Target, a class I tRNA ligase family protein from Bacillota (possibly a single domain of it): MNRSLAFAGKSFESRVPAGSMNEDWKSALTELYRKAGVLIEDGHLKEALELIFAHVRRANKYFDEQKPWIQVKQNREACAHTLFTCVQIIANFAQLLHPFLPFSCDKIRTFLSLGEPGWHWTDVPAGRTVHKLELLFERIDLSRIEEETKALGRGGEREH

Starting design, an 85-residue minibinder: MFRRLRERLARSGMSPEGRRAFEENPEALERYAEAFAAGRMSSEELGRRAAEIFPSREDRRAFLLGLLQVSPEAQRAFAEEYRRR

The predicted pose of the binder on its target:
């Protein structure tokens, strides 16, 4: 996702784009809360995390397939739709993953000015100022999320 | 840790029944939380023990998530459990 970083910050003045939401993604993540929630209720924390990561991989594929760095030149409305959708997806992943990766997810929550995490869909309104918007899209990378999981296993420094 | 967990559960929307179950079982829940954080109990075992105490599924979820959210030791234990696959 690195090639999309600079254009997002420049194109939208470090604000959540004024775009529509991809409703298939909203429905998928709403169902993810339900399915992962059931797994957590039964103590199947590994399976819950794996299910969430599977959706993270699908979200990365969606971003790459939409090519918002091309859309911004050809159809700014489509670019706004893609970026708005991805901001919503990232915010909800930060909430879904918070119990497992609290350090990384707290950084995302700070970038997006999110409130107390809950186990339900949350919105990020269009126009909200997002500090370092380009860094937000870097942090959706699955390898970075998995890297923190390994670092927690080594007992390194962390914030509460 | 158990004080921070109590405070977290109060904010998490745990039901009055769930909060009562938490307060009525402090020794058992402390033992389970400590065993999990030490790596002596798996997350699946912790879930089964929580089910013995919390009557609703949502309250069980709140307890498990709350423990991870307030306990670096529990977070580390889970990360090690995840890696072992």
């Amino acid at each position: 996702m690195n090639r999309s970083l600079a254009f997002a910050g420049k194109s939208f003045e470090s604000r959540v784009p004024a775009g529509s939401m991809n409703e298939d993604w909203k429905s998928a993540l709403t169902e993810l809360y339900r399915k992962a929630g059931v797994l957590i209720e039964d103590g199947h924390l590994k399976e819950a995390l794996e299910l969430i990561f599977a959706h993270v991989r699908r979200a990365n594929k969606y971003f790459d397939e939409q090519k918002p760095w091309i859309q911004v030149k050809q159809n700014r409305e489509a670019c706004a739709h893609t970026l708005f959708t991805c901001v919503q997806i990232i915010a909800n992943f930060a909430q879904l993953l918070h119990p497992f990766l609290p350090f990384s997810c707290d950084k995302i929550r700070t970038f997006l000015s999110l409130g107390e995490p809950g186990w339900h869909w949350t919105d990020v309104p269009a126009g909200r100022t997002v500090h370092k918007l380009e860094l937000l899209f870097e942090r959706i990378d699955l390898s970075r999320i998995e890297e923190e999981t390994k670092a927690l296993g080594r007992g390194g420094e962390r914030e509460h | 840790m158990f004080r921070r967990l109590r405070e977290r559960l109060a904010r998490s929307g745990m039901s009055p029944e769930g909060r009562r179950a938490f307060e009525e079982n402090p020794e058992a829940l402390e033992r389970y939380a400590e065993a999990f954080a030490a790596g002596r109990m798996s997350s699946e075992e912790l879930g089964r023990r929580a089910a013995e105490i919390f009557p609703s599924r949502e309250d069980r979820r709140a307890f498990l998530l709350g423990l991870l959210q307030v306990s670096p030791e529990a977070q580390r234990a889970f990360a090690e459990e995840y890696r072992r696959r």

The site on the target comprises a mostly helical stretch from G37 to E50, a largely nonpolar patch around P99, F100 and P102, a loop bearing E116 and W119, and the region around L152. The binder meets it mainly through helices 4, 5 and 6. All structures and binding changes here come from a model's predictions for each variant, and none is measured. Each design is made from, and compared with, the best so far, called the incumbent.

## Design 1

E44->Q/L65->W gives a much poorer predicted binder. In helix 4, glutamine keeps the hydrogen bonds to target G43 and H44 and removes a negative charge near target E47. In helix 5, tryptophan still meets target P99 and W119 but loses leucine's contact with I40. The large ring may fit badly, though the pair cannot be separated here.

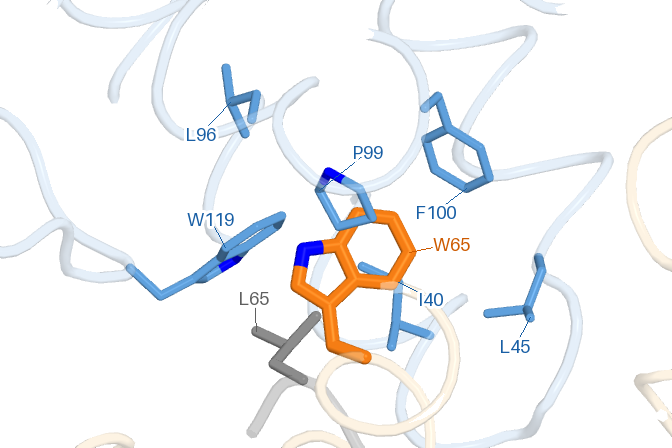
L65->W near target I40, P99 and W119, with the old side chain in gray, the new one in orange and target residues in blue. Only one of the repeated predictions is pictured each time, with dashes for its possible hydrogen bonds; the discussion ignores those that don't recur across predictions.

## Design 2

Q69->G/Y82->E is expected to hurt greatly, and the model cannot place the binder reliably. Binder Q69 had rested against target P99, and binder Y82 against target K46, L49 and E50. Glycine removes a side chain and tends to weaken helices, while glutamate replaces a broad ring with a charge that E50 could repel. Either may be responsible.

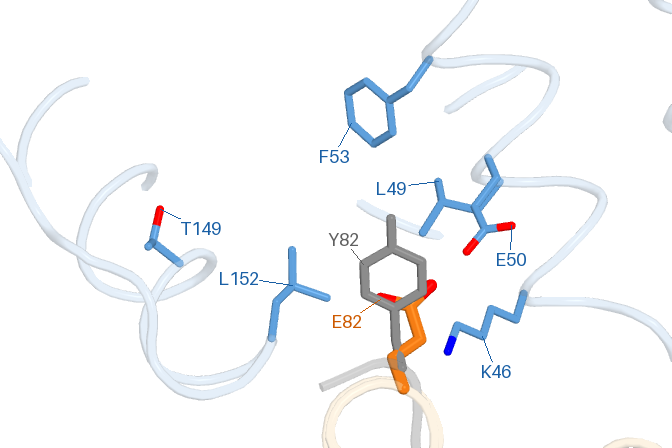
Y82->E with target K46, L49 and E50.

## Design 3

With E44->K/L68->F, the design is far less likely to bind, by the model. Lysine keeps the backbone hydrogen bond to target G43 but loses the bond to H44. Phenylalanine, in helix 5, retains target P99 and F100 and adds L45, while binder Q69 leaves P99. The lost bond or crowding by the ring could explain the drop.

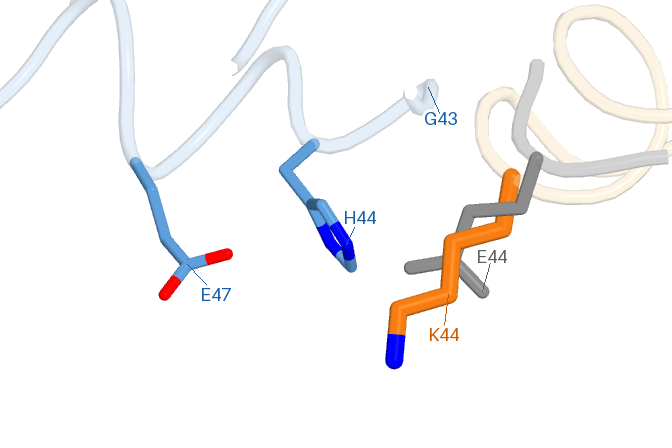
E44->K beside target G43, H44 and E47.

## Design 4

P72->Q leaves predicted binding essentially unchanged. This helix 6 proline has no steady contact with the target, and glutamine only grazes target F103, suggesting a peripheral position. The starting design remains the incumbent.

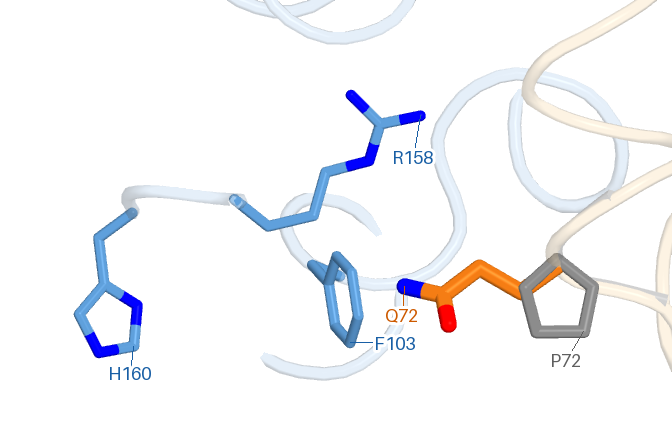
P72->Q near target F103, R158 and H160.

## Design 5

The pair E58->H/L68->I makes a far poorer predicted binder. Histidine removes a negative charge near target E41 but finds no steady partner. Isoleucine loses target F100 and only brushes P99. The binder also shifts, loosening its R61 from target E41 and its Q69 from P99, so the disturbance extends along helix 5.

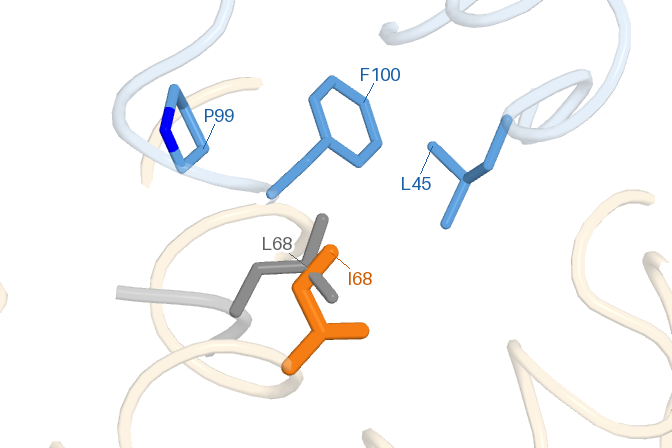
L68->I with target L45, P99 and F100.

## Design 6

E44->L/R61->F is expected to hurt substantially. Leucine still touches target H44, but the hydrogen bonds to G43 and H44 disappear. Phenylalanine covers target G37, I40, E41 and W119, as arginine did in helix 5, yet cannot form its salt bridge to E41. Polar pairing seems to matter here, although neither loss is tested alone.

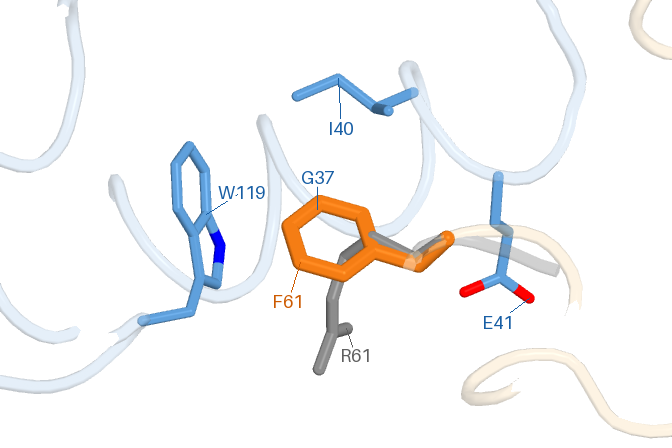
R61->F among target G37, I40, E41 and W119.

## Design 7

L68->I on its own is a poorer predicted binder. The side chain trades target P99 and F100 for L45. Isoleucine is the same size as leucine but branches nearer the backbone, so shape probably governs the fit. The drop is smaller than in design 5, hinting that E58->H adds to the cost there.

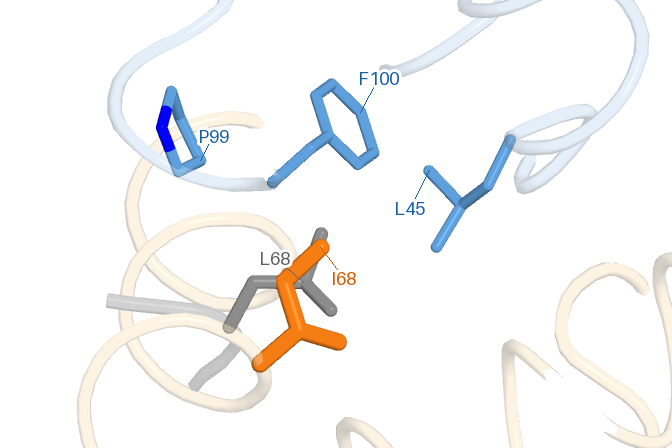
L68->I between target L45, P99 and F100.

## Design 8

L68->Y is much less likely to bind, by the model. Tyrosine loses target F100 and makes only glancing contact with P99, while binder R61 comes away from target I40. Together with the phenylalanine and isoleucine variants, this suggests a snug nonpolar space suited to leucine.

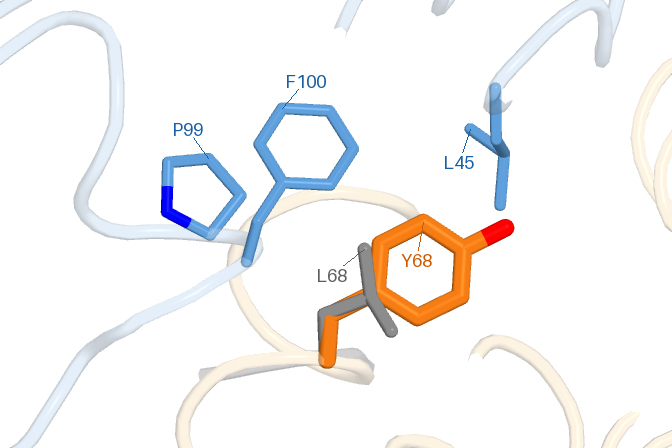
L68->Y facing target L45, P99 and F100.

## Design 9

A large predicted loss in binding follows R85->F. The binder's last residue touches target K46 both before and after, and the mutation removes a positive charge next to that lysine. This would ordinarily seem favorable, so the contacts do not explain the result.

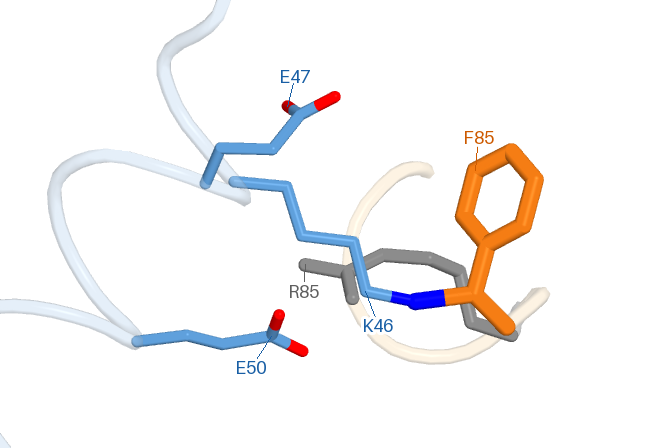
R85->F near target K46, E47 and E50.

## Design 10

E80->Y is expected neither to help nor to hurt. Glutamate at this helix 6 position has no lasting target contact, and tyrosine merely skims target G153. The ring probably buries too little surface to matter, and it is not kept.

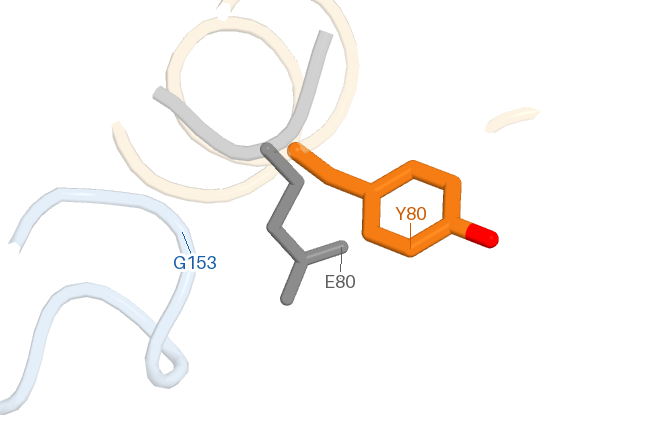
E80->Y near target G153.

## Design 11

Combining E44->K/R85->W yields a much poorer predicted binder. Lysine now forms a salt bridge with target E47, but again loses the hydrogen bond to H44. Tryptophan lies against target K46 and E47. Since an aromatic residue at binder position 85 is costly by itself in design 9, tryptophan may account for much of the loss.

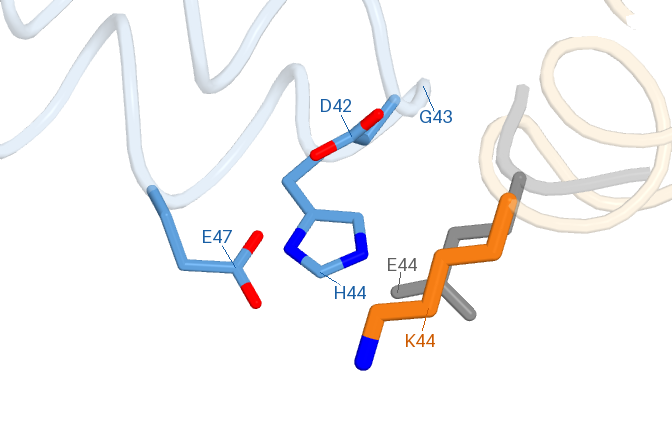
E44->K with target D42, G43, H44 and E47.

## Design 12

R57->K is expected to hurt. Both side chains are positive, and both lie against target E41 from helix 5. Arginine's broader, flatter tip may engage the carboxylate better, but the contacts show no clear difference.

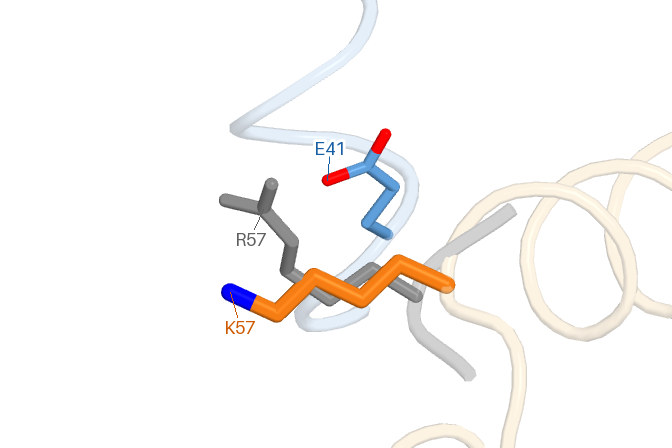
R57->K beside target E41.

## Design 13

By the model, Y82->F makes the design less likely to bind. The helix 6 ring keeps target K46, L49 and E50 and adds T149, and its backbone gains a hydrogen bond to K46. These gains do not account for the outcome. Tyrosine's hydroxyl may simply suit this partly charged surface.

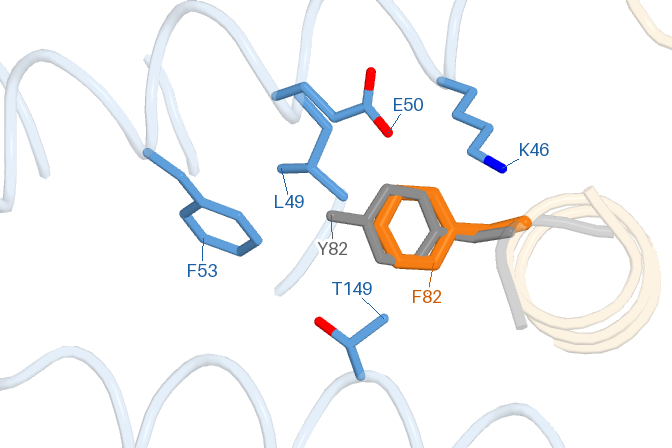
Y82->F among target K46, L49, E50 and T149.

## Design 14

L65->V/Q75->N gives a better predicted binder and becomes the incumbent. Valine gives up target W119 but keeps I40, which tryptophan lost in design 1, along with P99. In helix 6, glutamine had leaned on target P102, whereas the shorter asparagine hydrogen-bonds to the backbone of P99 and F100. That polar anchor is a plausible source of the gain, but neither mutation is isolated.

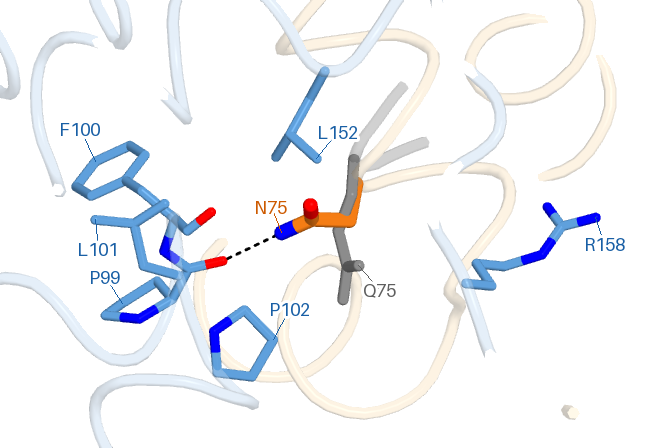
Q75->N with target P99, F100 and P102.

## Design 15

E80->A is about as likely to bind as the incumbent, by the model, and is not carried forward. Alanine loses only a faint contact with target G153. As with tyrosine earlier, the result suggests that this side chain contributes little.

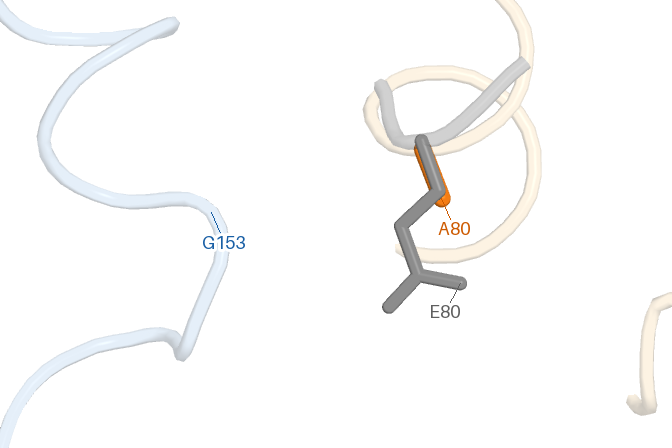
E80->A near target G153.

## Design 16

R61->I/F78->I is expected to hurt severely, leaving no dependable model of the complex. Binder R61 had spanned target G37, I40 and W119 and formed a salt bridge with E41. Binder F78, in helix 6, had nestled among target L45, K46, L49 and F100. Isoleucine offers neither the charge of one nor the breadth of the other, and both losses may contribute.

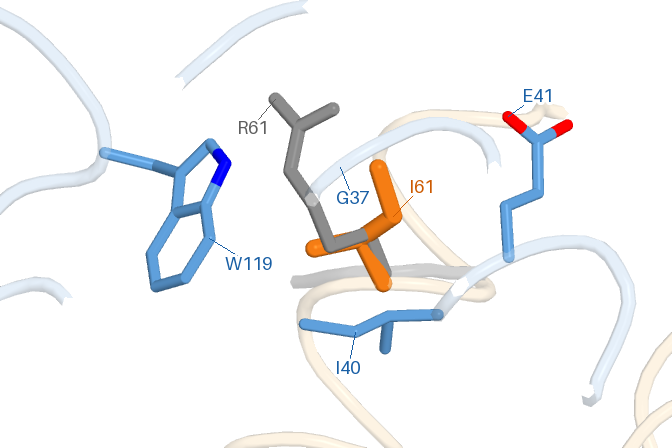
R61->I with target G37, I40, E41 and W119.

## Design 17

E44->Q/F78->L is a far poorer predicted binder, and its placement on the target is uncertain. Glutamine preserved the hydrogen bonds to target G43 and H44 in design 1, so suspicion falls on leucine underfilling the space by target L45, L49 and F100. However, both designs with binder Q44 fare badly, so it cannot be cleared.

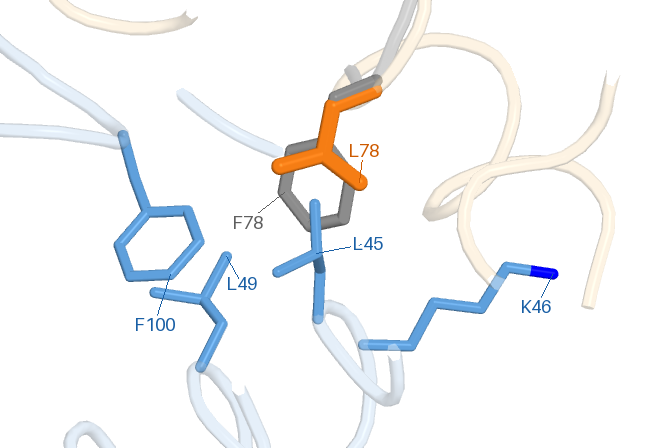
F78->L, laid onto the incumbent's pose, with target L45, K46, L49 and F100.

## Design 18

L64->I is expected to help and becomes the incumbent. Leucine in helix 5 only brushes target I40, whereas isoleucine settles against it. Elsewhere, binder R8 gains a hydrogen bond to the backbone of target P117, and binder Y82 and R83 reach target G153 and G155, respectively, although binder L68 loses target F100. Closer contact with I40 may reseat the binder slightly.

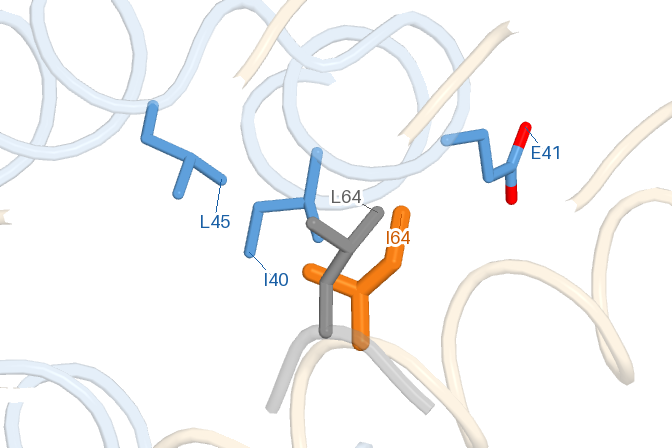
L64->I beside target I40, E41 and L45.

## Final design and target preferences

Design 18 is the best overall and carries L64->I/L65->V/Q75->N. It is a far better predicted binder than the start, with a confidently modelled interface.

Final sequence: MFRRLRERLARSGMSPEGRRAFEENPEALERYAEAFAAGRMSSEELGRRAAEIFPSREDRRAFIVGLLQVSPEANRAFAEEYRRR

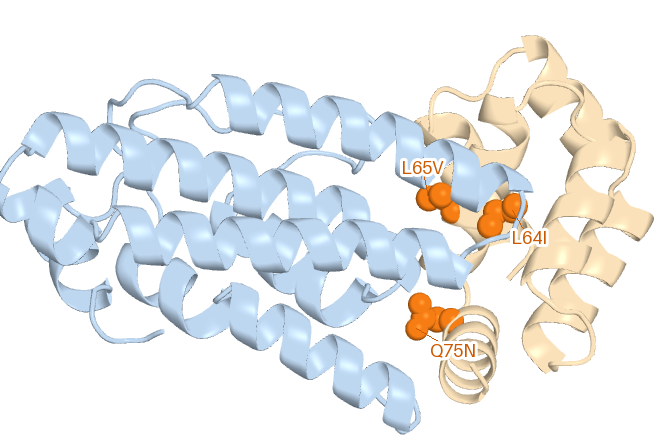
The final complex, with the target in pale blue, the binder in pale orange and the mutated side chains as orange spheres.

The predictions favor compact nonpolar side chains along binder helix 5: isoleucine at 64 against target I40, valine at 65 between target I40 and P99, and leucine at 68 against target P99. Target E41 appears to want arginines at binder positions 57 and 61, both of which form salt bridges with it in the final model.

In helix 6, the favored residues are asparagine at 75 for the target backbone at P99 and F100, phenylalanine at 78 for the patch around target L45, L49 and F100, and tyrosine at 82 over target K46 and L49. Binder E44, which bonds to target G43 and H44, and binder R85 are best retained despite nearby like charges. The evidence for binder positions 44, 61, 65, 75 and 78 comes only from paired mutations, while the substitutions tried at 72 and 80 make little difference.

The predictions argue against aromatic rings at binder positions 65, 68 and 85, smaller side chains at 78, and loss of the charge at 61. Even conservative swaps at 57, 68 and 82 lower predicted binding, so similar chemistry or an added contact is no assurance of a better fit.